# Variants of a minibinder against a thioredoxin-related protein

The target is a thioredoxin-related protein from Alphaproteobacteria.

Target sequence: MLRSFVLSAAMTVAFFSLAKAETVLLMAEERGCYWCARWTEEIGPIYPKTAVGKTAPLIRYNRRDETPDVLLTNSVRFTPTFILAHDGQEVGRIEGYPGEDFFWALLKSLFTDANIAIDETGKTNDS

Starting binder sequence: DEAFEREWRQRFHALLQLRRMGPRVDRKAVKKLKRDFDEFVRENMKDPDDEHREEKERLIREFNREYAEWLKELQ

Structure prediction before any mutation:
């Protein structure tokens, strides 16, 4: 009897793990963050319309709250911090907001280094 | 001046992160980073009587030193 209950619990855990197969961009922020506000103004309206934004939808969270269900490589020490996550695991990050052109350059490099393809067909309208 | 240091730190941190990309970095971005920094300096060093001028000059030299080292790595 006890072994049957343990097996059932293990199968439930495995099922949850499989449900996390996706790519997202986390944005860790905090209240009163100057560079978080600059990113929000300059990139925020554009991001969901870009090929990268469609490939990795943005998830914003306050770094003082619980982290989204993603295994981070390191703690968050800068705000904003952008974390590219694939299958529930951090594959790269951008610490701070370096301005528009440099943000895109760094983000592109994260996708390249993680071997995550970006669907360029969705980019034509607003970049 | 806290505003100057905040803007300087953002640009310096961008330099360090772009440098970690190694040879894959977009060379137009390398040049643009320096042009943007030089414009930032020009806009923020207009007052010869600025009480923070020496500290700002030290920060400017630090950025330029790191940029020069980065250019050597890219050759």

All structures here are computed, and every binding outcome is inferred from them rather than measured.

## 1. Gln17→Arg

The starting binder is the first parent, meaning the best design so far. Its Gln17, in helix 1, hydrogen-bonds to the backbone of target Glu95 and lies against target Glu95 and Leu106. Following the swap to arginine, predicted binding is reduced. The variant cannot be placed reliably on the target, but a longer, charged side chain may be unable to keep the backbone bond.

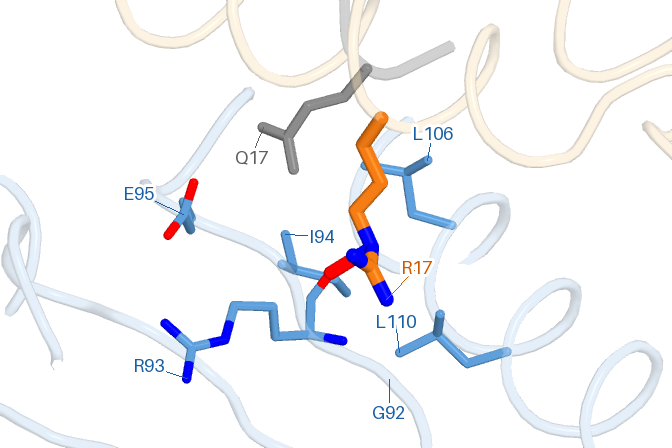
Gln17→Arg, with the old side chain in gray, the new one in orange and target residues, including Ile94, Glu95 and Leu106, in blue. Only one of the repeated predictions is pictured each time, with dashes for its possible hydrogen bonds; a bond that most other predictions lack is treated as absent in the text.

## 2. Arg6→Trp and Asp36→Gly

Binder Arg6, in helix 1, rests against target Tyr34, while binder Asp36, in helix 2, grazes target Phe102. With tryptophan and glycine in their places, predicted affinity holds, and the parent is retained. The binding geometry is uncertain, and two neutral swaps cannot be distinguished from two that cancel.

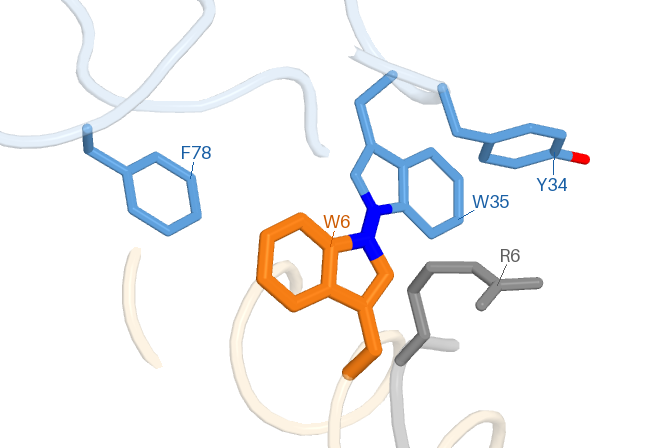
Arg6→Trp beside target Tyr34, Trp35 and Phe78.

## 3. Leu18→Tyr

Leu18, in binder helix 1, sits against target Phe102 and Leu106. Tyrosine here is predicted to make the binder less potent than the parent. No dependable model of the complex emerges, though a bulky ring with a polar hydroxyl plausibly fits this hydrophobic patch poorly.

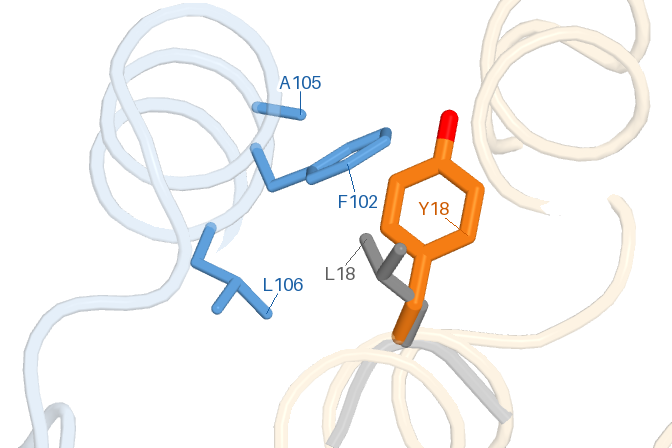
Leu18→Tyr, laid onto the parent's pose, with target Phe102, Ala105 and Leu106.

## 4. Met21→Arg

Met21, further along binder helix 1, contacts target Leu106. The computed binding outlook for arginine is likely negative. Its placement is unresolved, but bringing a charge to a site that suits a nonpolar side chain may be costly.

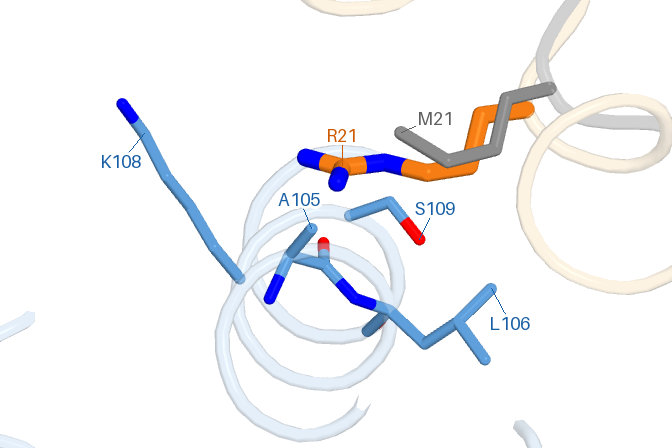
Met21→Arg, laid onto the parent's pose, near target Leu106, Lys108 and Ser109.

## 5. Gln17→Asn and Leu18→Val

These swaps shorten binder Gln17, which bonds to the backbone of target Glu95, and binder Leu18, which meets target Phe102 and Leu106. Carrying both, the modelled complex appears less stable than that of the parent. No trustworthy pose is available. Each swap preserves chemical character, so lost reach is a reasonable explanation, although neither can be singled out.

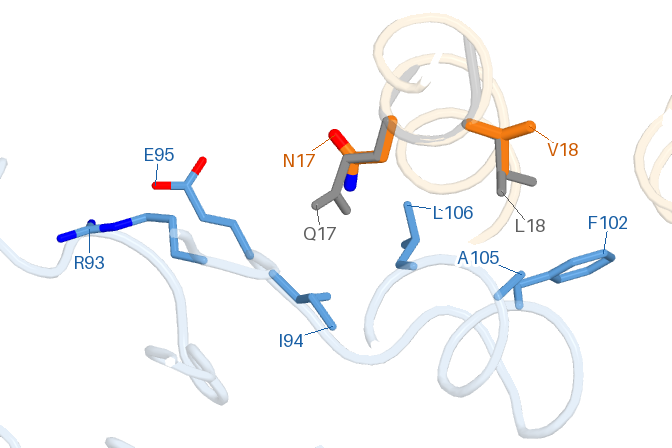
Gln17→Asn and Leu18→Val, laid onto the parent's pose, near target Glu95, Phe102 and Leu106.

## 6. Leu18→Glu

Glutamate replaces the binder leucine that lies against target Phe102 and Leu106. Following this swap, predicted binding is weaker. The new contacts cannot be assigned, but a carboxylate on this nonpolar surface would probably lose water without gaining a polar partner.

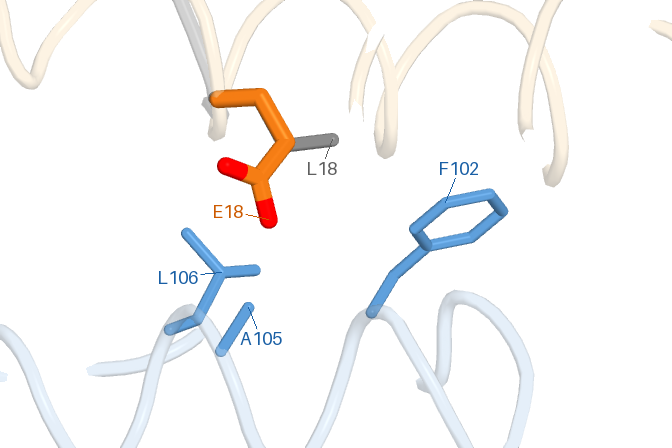
Leu18→Glu, laid onto the parent's pose, with target Phe102, Ala105 and Leu106.

## 7. Arg6→Glu and Met21→Lys

In binder helix 1, Arg6 touches target Tyr34 and Met21 touches target Leu106. When glutamate and lysine take their places, predicted affinity falls. The pose is again uncertain. The result resembles that of Met21→Arg and would fit a penalty for positive charge at position 21, but this variant alone cannot separate the swaps.

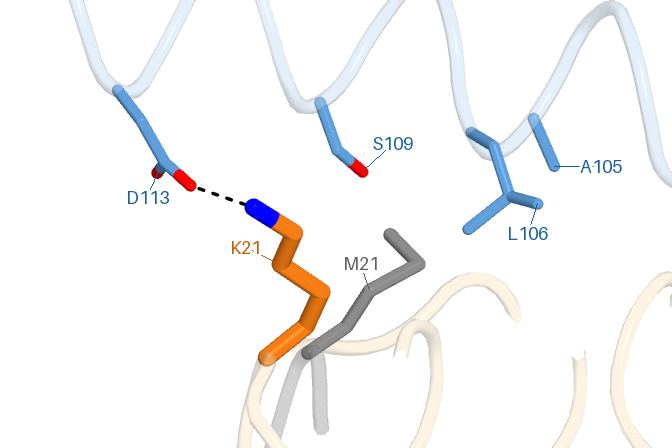
Met21→Lys near target Leu106, Ser109 and Asp113.

## 8. Arg6→Glu

Binder Arg6, which leans on target Tyr34, now becomes glutamate on its own. The swap is predicted to make the binder more potent, and this variant becomes the parent.

Glu6 only brushes target Trp35. Elsewhere, binder Ala14 and Gln17 gain contact with target Phe102, while binder Leu33 loses it. So light a contact at position 6 does not explain the gain, which may reflect altered charge or a small shift in how the binder sits. The result also implicates Met21→Lys in the decline of variant 7.

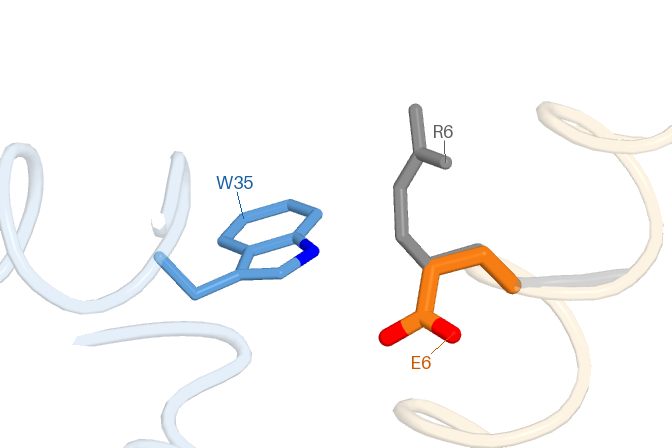
Arg6→Glu beside target Trp35, with the earlier binder laid onto the new pose.

## 9. His13→Leu

His13, in binder helix 1, lies against target Phe78. With leucine here, the modelled complex appears far more stable, and the swap is carried forward with Glu6. Leu13 keeps the contact with target Phe78 and adds one with target Glu95. A nonpolar side chain probably fits the aromatic ring and the aliphatic part of the glutamate better than a polar imidazole does.

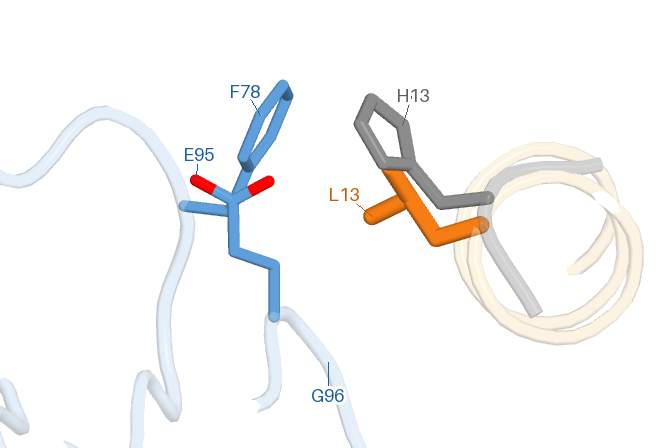
His13→Leu with target Phe78, Glu95 and Gly96.

## 10. Gln10→Thr and Arg24→Glu

Gln10, in binder helix 1, contacts target Trp35 and hydrogen-bonds to the backbone of target Thr79 and Tyr97. Arg24, in a binder loop, forms a salt bridge with target Asp113. Following the two swaps, predicted binding is greatly reduced.

Thr10 still touches target Trp35 but makes neither backbone bond, and Glu24 has no lasting target contact. Threonine is probably too short, and glutamate would be repelled by the aspartate. How the penalty divides between them is unknown.

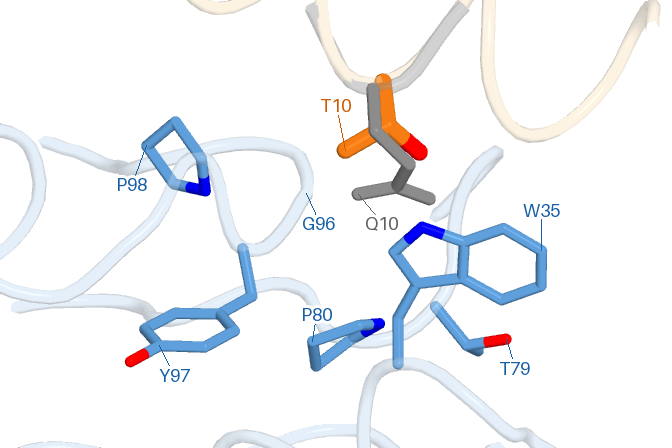
Gln10→Thr near target Trp35, Thr79 and Tyr97.

## 11. Leu18→Ala and Leu33→Ser

In the current parent, Leu18 meets target Phe102 and Leu106, and Leu33 reaches the same phenylalanine from helix 2. When alanine and serine are introduced, predicted affinity falls sharply.

Both smaller residues still touch target Phe102, but position 18 loses target Leu106. New contacts from binder Gln10, Met21 and Arg24 to target Gly96, Leu110 and Asp113, respectively, do not compensate. Thinner coverage of the hydrophobic patch is the likely cause, with neither swap isolated.

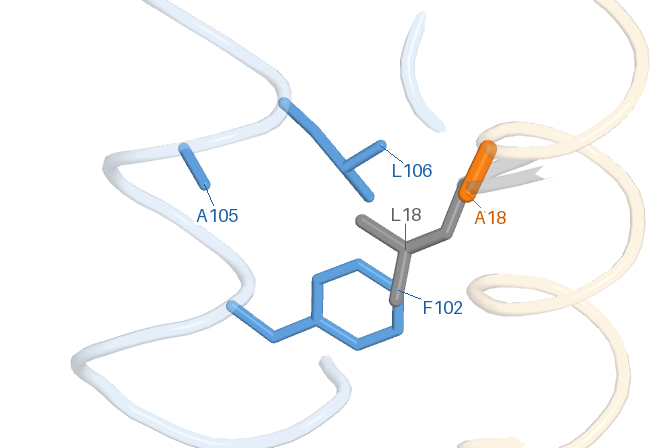
Leu18→Ala with target Phe102, Ala105 and Leu106.

## 12. Arg11→His and Ala29→Leu

Binder Arg11, in helix 1, makes only glancing contact with target Pro98, as does binder Ala29, in helix 2, with target Phe102. Together, histidine and leucine at these positions are predicted to render the binder far more potent, and both pass into the new parent.

His11 has no persistent target contact, whereas Leu29 settles against target Asp101 and Phe102. Binder Arg24 gains a hydrogen bond to target Ser109, and binder Gln10 loses its bond to the backbone of target Thr79. The contacts suggest that leucine fills unused space, although this variant cannot apportion the gain.

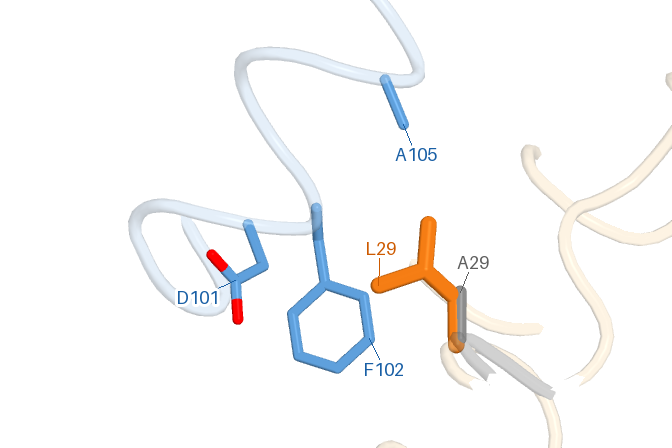
Ala29→Leu with target Asp101, Phe102 and Ala105.

## 13. Leu33→Met

Leu33, in binder helix 2, rests on target Phe102. The computed binding outlook for methionine is likely neutral, so leucine stays. Met33 keeps the same contact, and binder Lys32 gains a salt bridge to target Asp101 without evident benefit. Either nonpolar side chain seems able to cover this part of the ring.

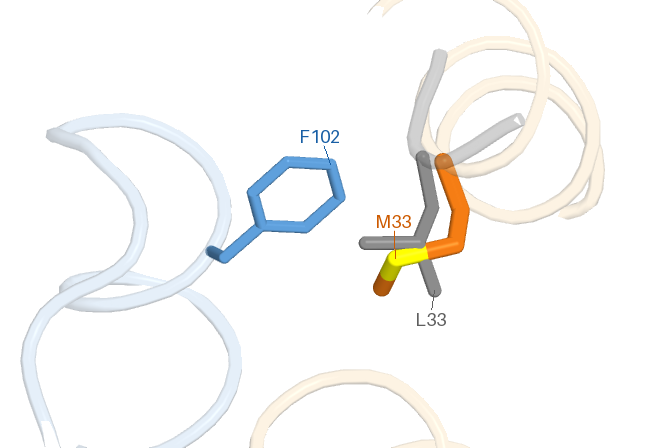
Leu33→Met beside target Phe102.

## 14. Leu13→Val

Binder Leu13 lies against target Phe78 and Glu95. Carrying valine instead, the modelled complex appears less stable than that of the parent. Val13 touches the same residues, so the contacts alone do not explain the loss. Valine's shorter reach and lower helix propensity may both matter, suggesting that this site depends on shape as well as hydrophobicity.

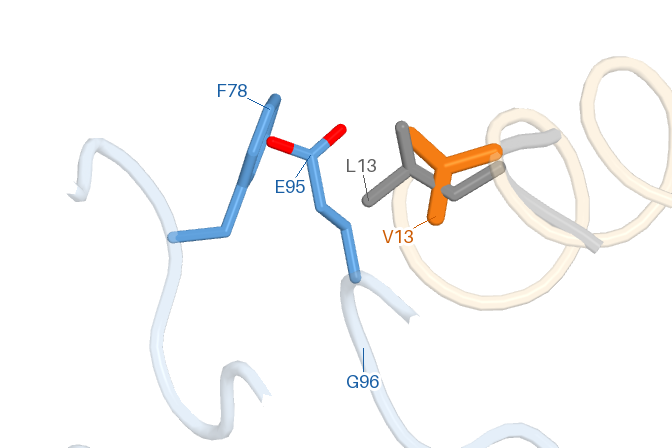
Leu13→Val with target Phe78, Glu95 and Gly96.

## 15. Arg9→Glu

Arg9, in binder helix 1, runs alongside target Phe78. Following the swap to glutamate, predicted binding is essentially unaltered, and the parent stands. Glu9 preserves the contact, which probably relies on the methylene groups common to both side chains more than on charge.

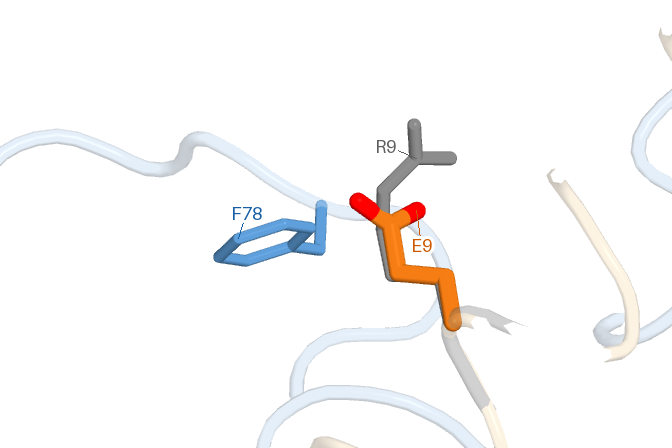
Arg9→Glu beside target Phe78.

## 16. Asp49→Glu

Asp49 occupies a binder loop and makes no consistent contact with the target. With glutamate in its place, predicted affinity holds, and the swap is not kept. Glu49 is also clear of the interface, where a slightly longer side chain of the same charge should matter little.

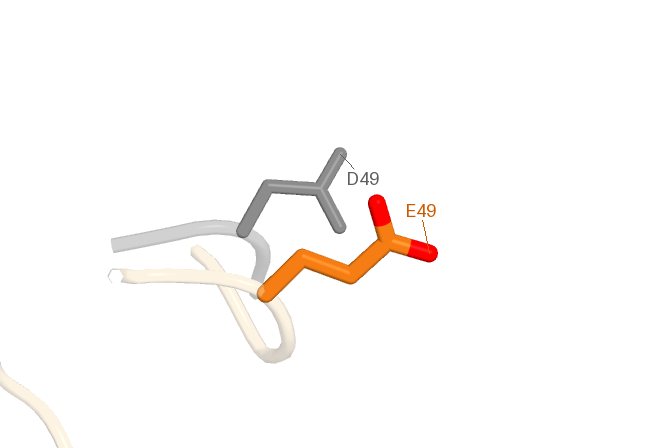
Asp49→Glu, with no target residue close enough to be drawn.

## 17. Arg65→Asn

Arg65, in binder helix 3, has no regular partner on the target. Asparagine is predicted to leave the binder about as potent as the parent, which is retained. Asn65 finds no partner either, and distance from the interface probably accounts for the tolerance.

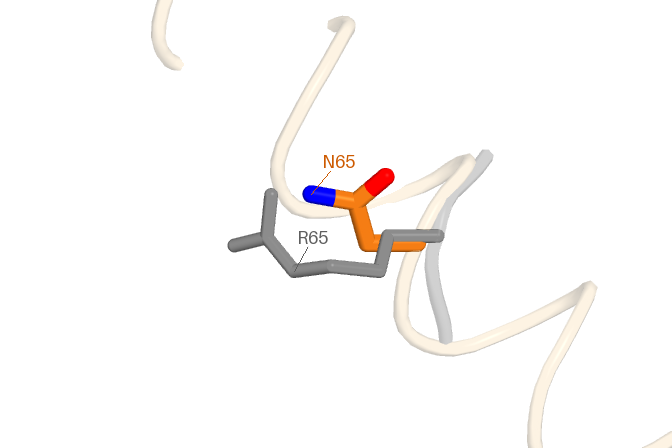
Arg65→Asn, with no target residue near enough to appear.

## 18. Leu29→Ala

Binder Leu29, which contacts target Asp101 and Phe102, reverts to alanine while binder His11 remains. The computed binding outlook is strongly negative. Ala29 touches target Phe102 but no longer reaches target Asp101, and binder Arg24 loses its hydrogen bond to target Ser109. Because this reversal isolates position 29, it supports the added bulk of leucine as the main source of the gain in variant 12.

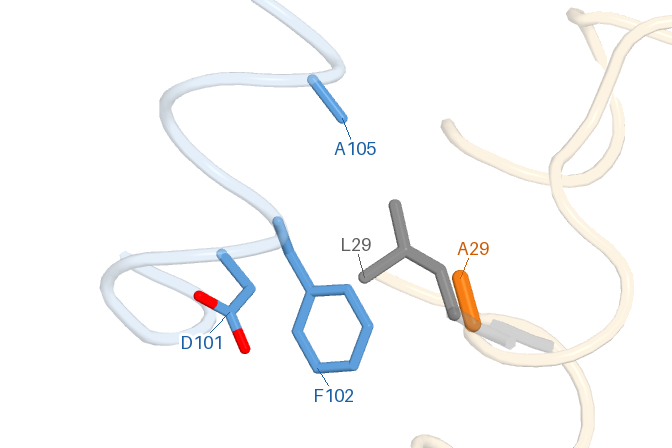
Leu29→Ala with target Asp101, Phe102 and Ala105.

## 19. Gln10→Phe

Binder Gln10 lies against target Trp35 and hydrogen-bonds to the backbone of target Tyr97. With phenylalanine here, the modelled complex appears less stable than that of the parent. Phe10 contacts target Trp35 and Gly96, but its ring cannot form the hydrogen bond. Together with the threonine in variant 10, this suggests that packing alone does not replace the glutamine amide.

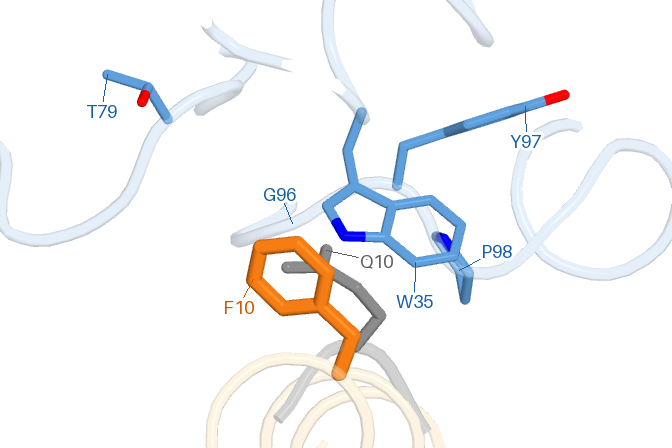
Gln10→Phe near target Trp35, Gly96 and Tyr97.

## Best design and the target's preferences

Variant 12 is the best overall, with predicted binding far better than that of the starting binder. It carries Arg6→Glu, Arg11→His, His13→Leu and Ala29→Leu.

Final binder sequence: DEAFEEEWRQHFLALLQLRRMGPRVDRKLVKKLKRDFDEFVRENMKDPDDEHREEKERLIREFNREYAEWLKELQ

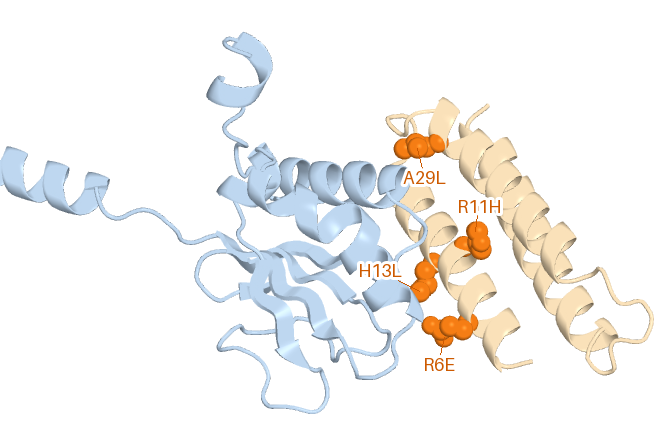
The whole final complex, with the target in pale blue, the binder in pale orange and side chains that differ from the start as orange spheres.

The predictions favor a binder that covers two hydrophobic sites with leucine-sized side chains. At one, binder Leu13 meets target Phe78 and outperforms histidine and valine. At the other, binder Leu18, Leu29 and Leu33 surround target Phe102, with Leu18 also reaching target Leu106. Methionine serves about equally well at binder position 33 and is preferred to arginine or lysine at position 21.

The favored polar contacts come from binder Gln10 and Gln17, whose amides reach the backbone of target Tyr97 and Glu95, respectively. Binder Arg24 pairs with target Ser109 and Asp113, although its contribution is not isolated. Glutamate is preferred to arginine at binder position 6 for reasons the contacts leave unclear, while positions 9, 49 and 65 tolerate the swaps examined.

The predictions argue against shrinking the binder's interface leucines, placing tyrosine or glutamate at position 18, adding positive charge at position 21, and replacing either glutamine that bonds to the target backbone.